Substitutions in a minibinder against an AIG2-like protein

The target is a gamma-glutamylcyclotransferase AIG2-like domain-containing protein from Gammaproteobacteria.

Target sequence: MNRLFAYGTLCPDRENAHILGNIGGEWQKASVNGVVHTLDWGPDQGLPALVLDENAPKVSGLVFSTDKLAEHWPMLDEFEGFQYQRVKVMVEFETGEMIESWTYQMNPHAKPMQLESERT

Starting binder sequence: GKEDIKKKAKQEGNAWEIKFIGKDEEGYEVPLAVLYIERDENGNLKQIDAAVDDEVFENQKEAAIELVKEFVKEFLEFPKYREEILRRLLGQ

Predicted structure:
Amino acid sequence: MNRLFAYGTLCPDRENAHILGNIGGEWQKASVNGVVHTLDWGPDQGLPALVLDENAPKVSGLVFSTDKLAEHWPMLDEFEGFQYQRVKVMVEFETGEMIESWTYQMNPHAKPMQLESERT
Amino acid sequence: GKEDIKKKAKQEGNAWEIKFIGKDEEGYEVPLAVLYIERDENGNLKQIDAAVDDEVFENQKEAAIELVKEFVKEFLEFPKYREEILRRLLGQ
Repeated sequence: MNRLFAYGTLCPDRENAHILGNIGGEWQKASVNGVVHTLDWGPDQGLPALVLDENAPKVSGLVFSTDKLAEHWPMLDEFEGFQYQRVKVMVEFETGEMIESWTYQMNPHAKPMQLESERT
Repeated sequence: GKEDIKKKAKQEGNAWEIKFIGKDEEGYEVPLAVLYIERDENGNLKQIDAAVDDEVFENQKEAAIELVKEFVKEFLEFPKYREEILRRLLGQ
């Protein structure tokens, strides 16, 4: 699958637009069902993190498409890091067409440690 | 045990991200925990956070937590030696 739904800093004209821009591809407006949170811990603190939920409203974003994505998933996974998880999602284009895409959602398995709160 | 846990570090400016790596039942590497350390331009601690993966084997999870907490305790207690303490964690 050669599609990535972006909703944050990877988008065009954002802080990390060069990551996907160096690969080269096409962008198309799309949406997914979910809620965007702001991370409050770790290296990505302050950045948006999507939590997918079929019952939630639409979150607007962009689908990046290129045949070259297959060779770049390891680099993209490493760039996104521990706080994000790559998953499949059904995206809706402005035409109403639904198609499967990858996206980076909030990693539900990354649980913050309490470093100062260990009291007996 | 703790000696089987591999550490991989990435430095971005004044910040380190340290991944604690174990193995799944098939022998493939899996992240157990992450430690994030950011310092200001004077070397003073600005932020320290850690997280653990709640889906890994319990014994590896417990070992990674212990490693992170032991490191953090020493790192916070001895600010003059933070570079040496970090190098020791990474096996340098």

Every structure and binding outcome here is predicted by computation, not measured.

1. Should we worry that changing the binder's valine 72 to lysine might wreck binding? Result: Yes, binding is predicted to worsen. Val72, in the first helix, rests against the target's Leu115, and with lysine the binder has no reliable placement. A charge probably suits this greasy contact poorly, and valine stays.

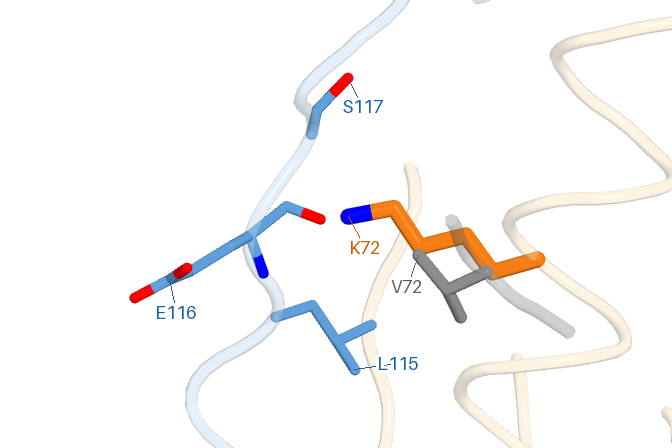
Valine 72 to lysine near the target's Leu115, with the old side chain gray, the new one orange and target residues blue. Dashes in these pictures mark polar contacts in a single prediction; the text follows the consensus of the predictions, so the two can differ.

2. Would alanine 33 to isoleucine, with valine 68 to aspartate, tighten or loosen the binder's grip? Result: Loosen it, the prediction says. Ala33 only grazes the target's Phe82 and Met113, while Val68 leans on that methionine. The variant yields no trustworthy complex and is dropped. Either crowding or a buried charge could be responsible.

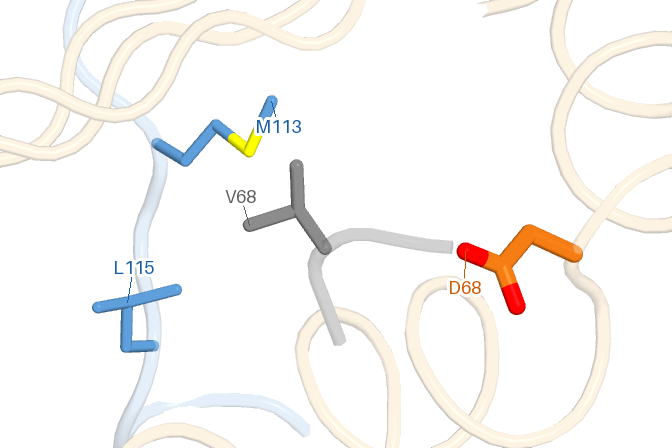
Valine 68 to aspartate, laid onto the earlier design's pose, beside the target's Met113 and Leu115.

3. Could alanine 50 to tyrosine, with valine 52 to aspartate, give the binder a tighter hold? Result: No, a looser hold is expected. Both sit in the fourth strand, where Ala50 and Val52 make backbone hydrogen bonds to the target's Met113 and Lys111, respectively. The variant cannot be placed with confidence, perhaps because bulk or charge disturbs this pairing. The starting design stands.

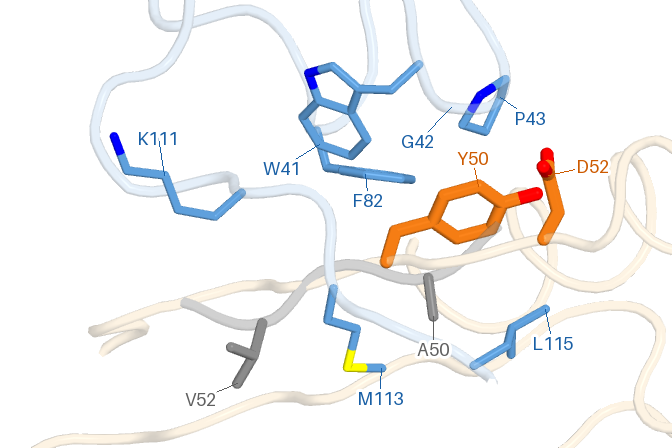
Alanine 50 to tyrosine and valine 52 to aspartate, with the target's Lys111, Met113 and Leu115.

4. Does proline 31 to isoleucine strengthen the binder's hold? Result: Yes, predicted binding strengthens. Pro31, in the third strand, has no lasting contact, whereas isoleucine reaches the target's Phe82, and covering that ring plausibly helps. The binder's Lys69 also settles against the target's Met113. This becomes the best design so far.

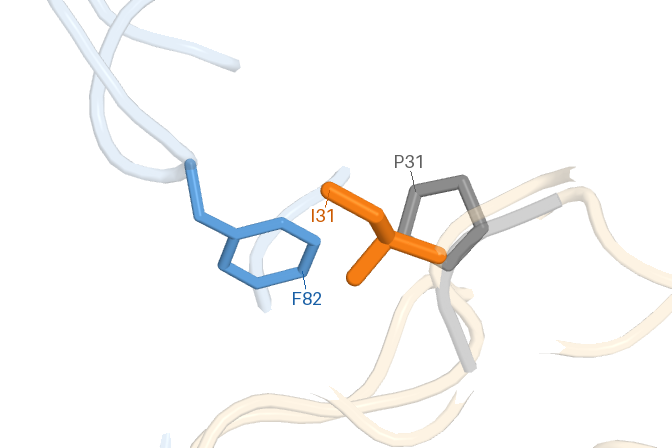
Proline 31 to isoleucine beside the target's Phe82.

5. Is there reason to fear changing the binder's valine 52 to leucine and aspartate 54 to alanine? Result: Yes, binding is predicted to worsen greatly. Val52 touches the target's Met113, while Asp54, in a loop, hydrogen-bonds to the target's His109 and forms a salt bridge with its Lys111. Alanine cannot make that bridge, but with no dependable complex the blame is uncertain. Neither substitution is kept.

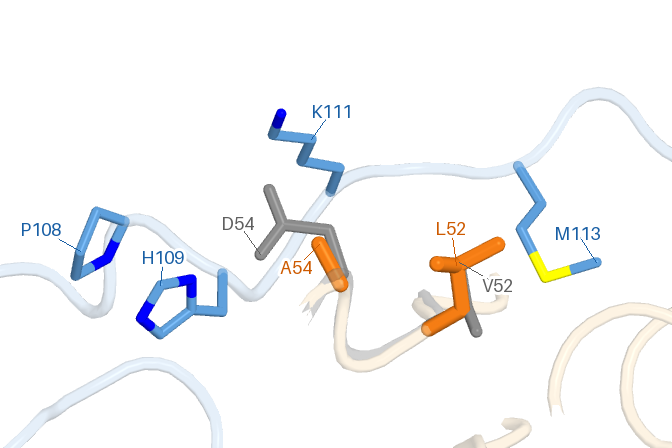
Valine 52 to leucine and aspartate 54 to alanine, with the target's His109, Lys111 and Met113.

6. Would glutamine 47 to glutamate, with aspartate 49 to serine, tighten or loosen the binder's grip? Result: Neither, by the prediction. In the fourth strand, Glu47 gains hydrogen bonds to the target's Gln45 and Gly42 backbone, while Ser49 gives up aspartate's bond to that glycine. Gain and loss may cancel, and the pair is left behind.

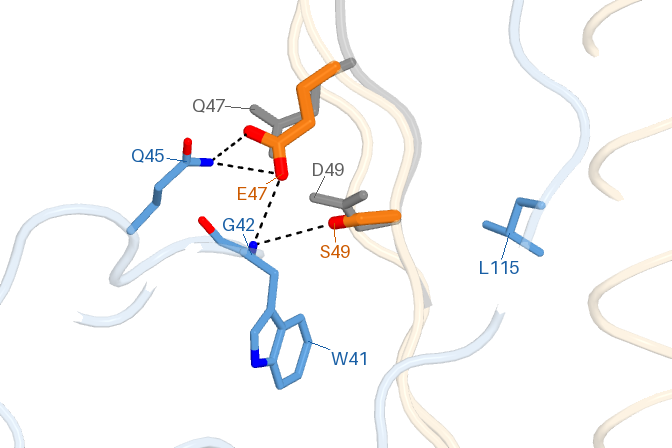
Glutamine 47 to glutamate and aspartate 49 to serine, near the target's Gly42 and Gln45.

7. Could glutamate 17 to arginine, with isoleucine 31 to methionine, give the binder a tighter hold? Result: No, the modelled hold stays similar. Position 17, in the second strand, only brushes the target's Pro43 with either charge. Met31 covers the target's Phe82 as isoleucine does, suggesting that either hydrophobic side chain serves. Neither is adopted.

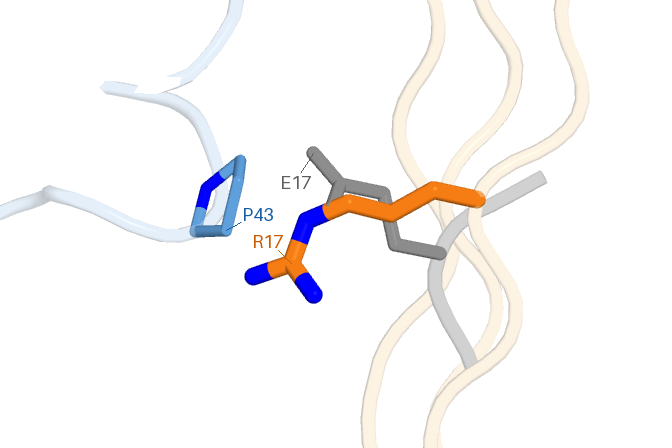
Glutamate 17 to arginine near the target's Pro43.

8. Does alanine 51 to glutamine, with lysine 69 to glutamate, strengthen the binder's hold? Result: No, predicted binding gets much weaker. Ala51 nestles against the target's Trp41 and Phe82, and Lys69 against its Met113. No convincing complex emerges, and both substitutions are discarded. Glutamine may be too long and polar beside those rings, though the charge reversal could also matter.

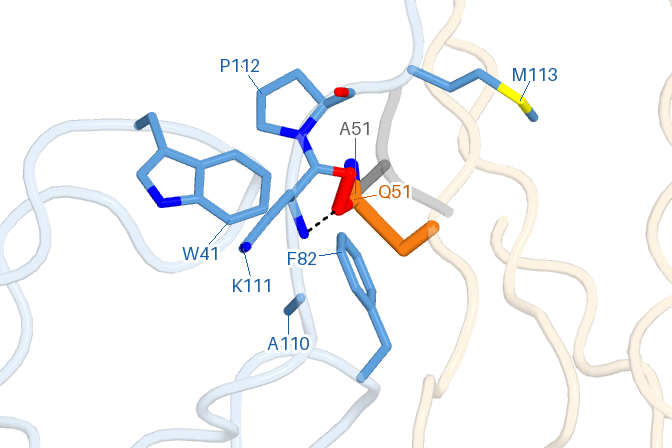
Alanine 51 to glutamine beside the target's Trp41 and Phe82.

9. Should we worry that changing the binder's valine 34 to leucine and aspartate 54 to glutamate might wreck binding? Result: No, binding is predicted to improve greatly. Leu34, in the third strand, keeps the target's Phe82 and also reaches its Pro43. Glu54 retains the backbone bond to the target's His109 but loses the salt bridge, and the binder's Glu55 loses its hydrogen bond to that histidine. Wider hydrophobic coverage may outweigh these losses, though neither substitution is tested alone. Both carry forward.

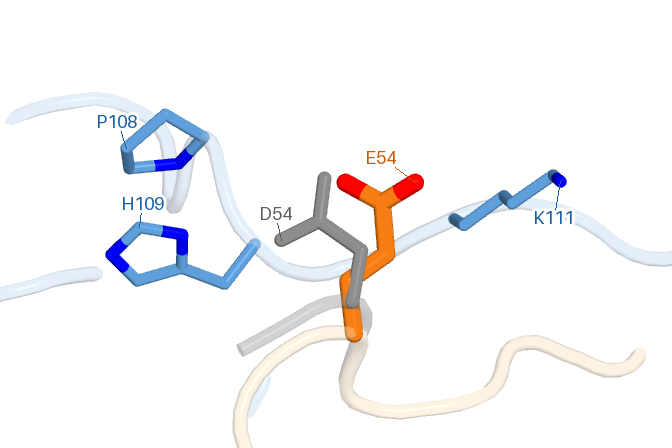
Aspartate 54 to glutamate beside the target's His109 and Lys111.

10. Would valine 52 to tyrosine, with glutamate 54 to aspartate, tighten or loosen the binder's grip? Result: Tighten it, according to the prediction. Tyr52 keeps valine's contacts and also lies against the target's Lys111. Asp54 recovers the salt bridge to that lysine, and both it and Glu55 regain hydrogen bonds to the target's His109. Either substitution could supply the gain, and both enter the best design so far.

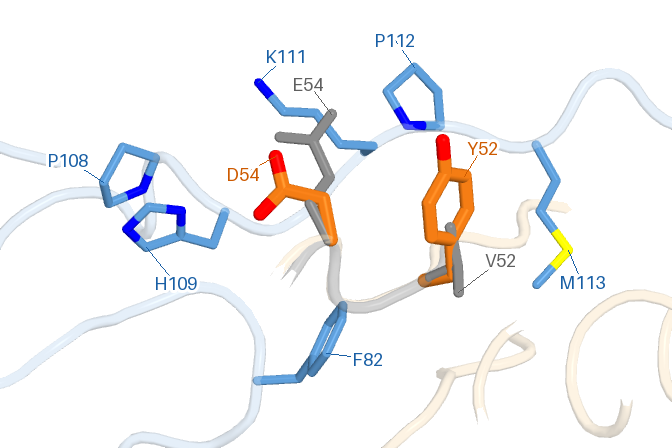
Valine 52 to tyrosine and glutamate 54 to aspartate, with the target's His109, Lys111 and Met113.

11. Could glutamine 47 to glutamate, with tyrosine 52 to isoleucine, give the binder a tighter hold? Result: No, a far looser hold is expected. Position 47 still hydrogen-bonds to the target's Gln45. Ile52 keeps the backbone bond to the target's Lys111 but no longer packs against it. Losing the ring is the likelier cause, although the pairing leaves that unproven. Both are rejected.

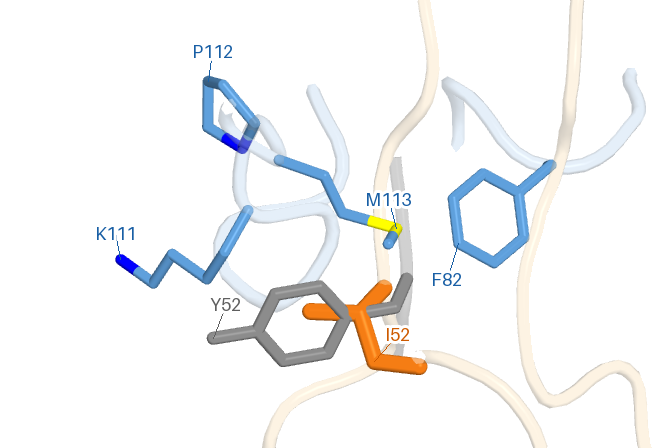
Tyrosine 52 to isoleucine beside the target's Lys111 and Met113.

12. Does alanine 50 to leucine strengthen the binder's hold? Result: No, computed binding gets much weaker. Leu50 still meets the target's Met113 and Leu115, but the binder's Val68 and Val72 lose those partners, and its Leu34 loses the target's Trp41. The larger side chain seems to wedge its neighbours away from the target, so alanine stays.

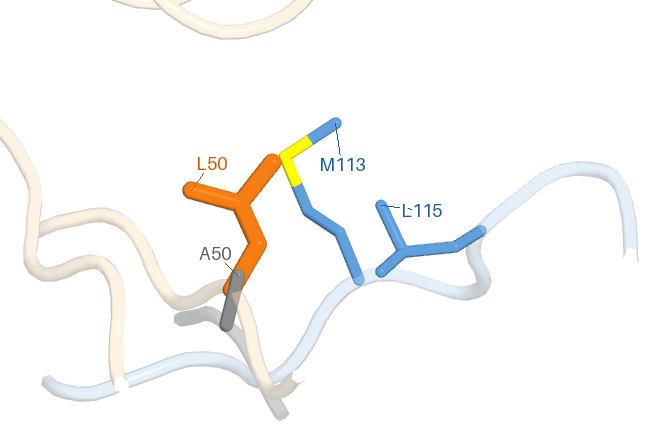
Alanine 50 to leucine beside the target's Met113 and Leu115.

13. Is there reason to fear changing the binder's valine 72 to tyrosine? Result: No, predicted binding is about unchanged. Tyrosine rests on the target's Leu115 as valine does, and the binder's Lys69 regains the target's Met113. This helix position apparently accepts a large uncharged ring without profiting from it, and valine remains.

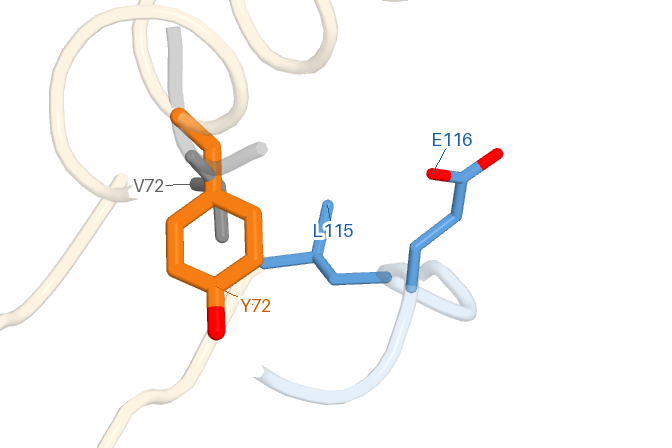
Valine 72 to tyrosine near the target's Leu115 and Glu116.

14. Would isoleucine 48 to leucine tighten or loosen the binder's grip? Result: Neither is expected. This fourth-strand residue goes from skimming the target's Leu115 to packing against it, while the binder's Leu34 parts from the target's Trp41. The trade looks even, and isoleucine is retained.

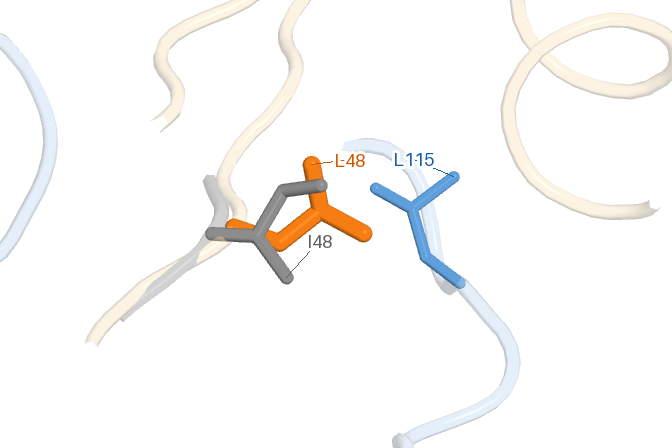
Isoleucine 48 to leucine beside the target's Leu115.

15. Could alanine 50 to tyrosine, with valine 72 to glutamine, give the binder a tighter hold? Result: No, the modelled hold is far looser. Both positions keep their contacts, but the binder's Val68 loses the target's Met113, and its Leu34 loses the target's Trp41. The echo of trial 12 suggests crowding at position 50, though glutamine may contribute. Neither is kept.

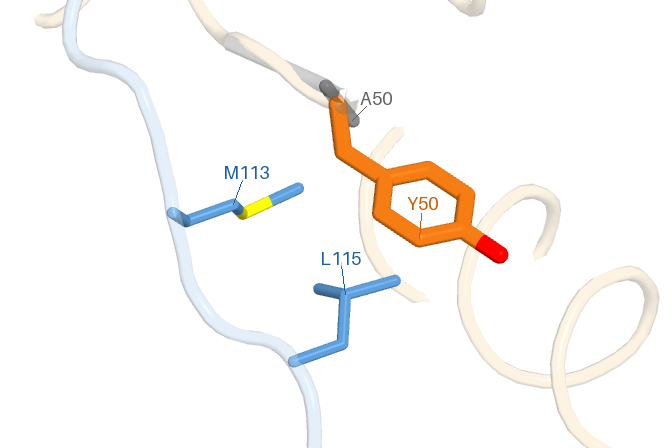
Alanine 50 to tyrosine beside the target's Met113 and Leu115.

16. Does glutamate 55 to asparagine, with valine 68 to isoleucine, strengthen the binder's hold? Result: No, predicted binding stays roughly where it was. In the loop, Asn55 touches the target's His109 without glutamate's hydrogen bond. Ile68 preserves the hydrophobic contact with the target's Met113, joined by the binder's Lys69. The pair seems tolerated but is not carried forward.

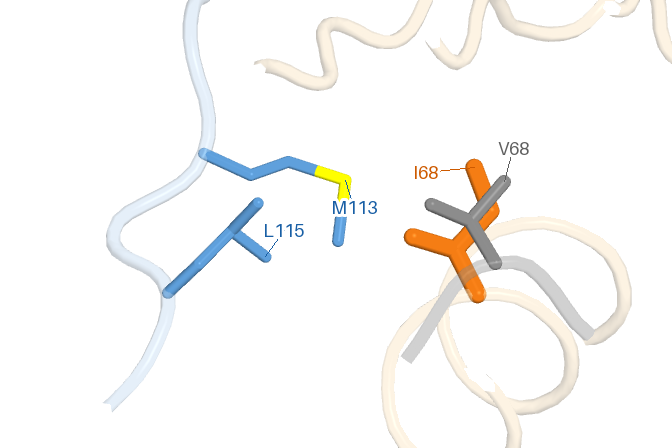
Valine 68 to isoleucine near the target's Met113 and Leu115.

17. Should we worry that changing the binder's aspartate 54 to leucine might wreck binding? Result: Yes, binding is predicted to worsen sharply. Leucine keeps the backbone bond and packing, but loses the side-chain hydrogen bond to the target's His109 and the salt bridge to its Lys111. Since glutamate is tolerated without either in trial 9, an acidic group near that lysine may matter more than any particular bond. Aspartate stays.

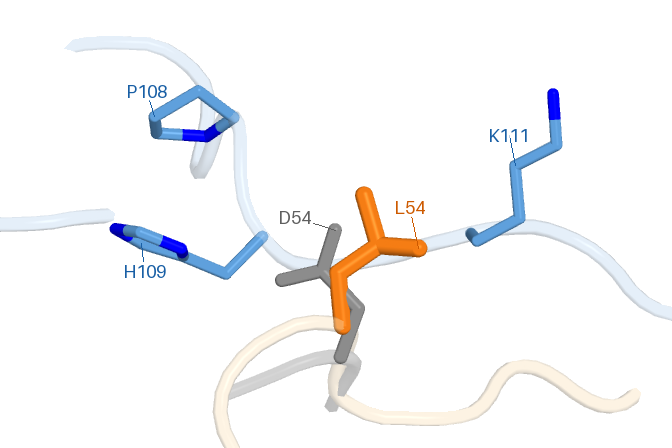
Aspartate 54 to leucine beside the target's His109 and Lys111.

18. Would alanine 50 to valine, with glutamate 83 to aspartate, tighten or loosen the binder's grip? Result: Loosen it, in the prediction. Position 83, in the second helix, has no stable target contact either way. Val50 keeps alanine's contacts, yet the binder's Val68 and Leu34 again lose the target's Met113 and Trp41, respectively. Even valine may be too bulky here, and the pair is dropped.

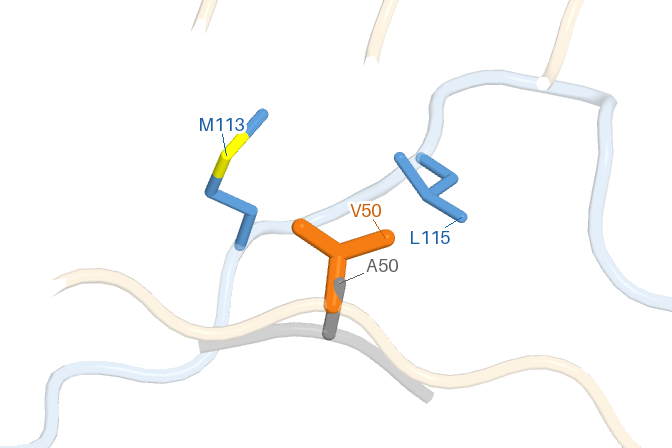
Alanine 50 to valine beside the target's Met113 and Leu115.

19. Could leucine 34 to phenylalanine, with lysine 69 to serine, give the binder a tighter hold? Result: No, a much looser hold is predicted. Phe34 keeps the target's Pro43 and Phe82 but loses its Trp41, while position 69 only skims the target before and after. A rigid ring may fit this patch less well than leucine, though serine's part cannot be separated. Neither is adopted.

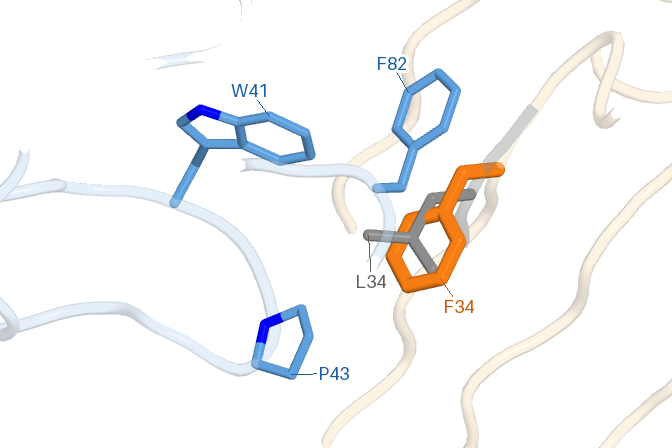
Leucine 34 to phenylalanine among the target's Trp41, Pro43 and Phe82.

The best design overall comes from trial 10 and is predicted to bind far better than the start, with a confidently modelled interface. It carries proline 31 to isoleucine, valine 34 to leucine and valine 52 to tyrosine.

Final binder sequence: GKEDIKKKAKQEGNAWEIKFIGKDEEGYEVILALLYIERDENGNLKQIDAAYDDEVFENQKEAAIELVKEFVKEFLEFPKYREEILRRLLGQ

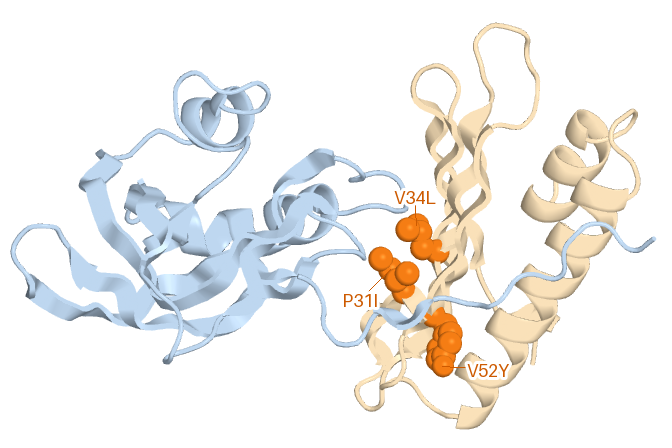
The final complex, with the target pale blue, the binder pale orange and side chains that differ from the start as orange spheres.

So what does this target want? The predictions favor a binder strand and loop whose positions 50, 52 and 54 make backbone hydrogen bonds to the target's Met113, Lys111 and His109. Along that stretch they prefer a small alanine at 50, a tyrosine at 52 lying against the lysine and methionine, and an acidic residue at 54.

They also favor hydrophobic cover for the target's Trp41, Pro43 and Phe82, supplied by isoleucine or methionine at binder position 31, leucine at 34 and alanine at 51. On the binder's helix, valine or isoleucine at 68 suits the target's Met113, and valine or tyrosine at 72 suits its Leu115.

The clearest things to avoid in the binder are bulk at 50, leucine at 54 and lysine at 72. Glutamine at 51, phenylalanine at 34 and aspartate at 52 or 68 also look unfavorable, though each is seen only alongside another substitution.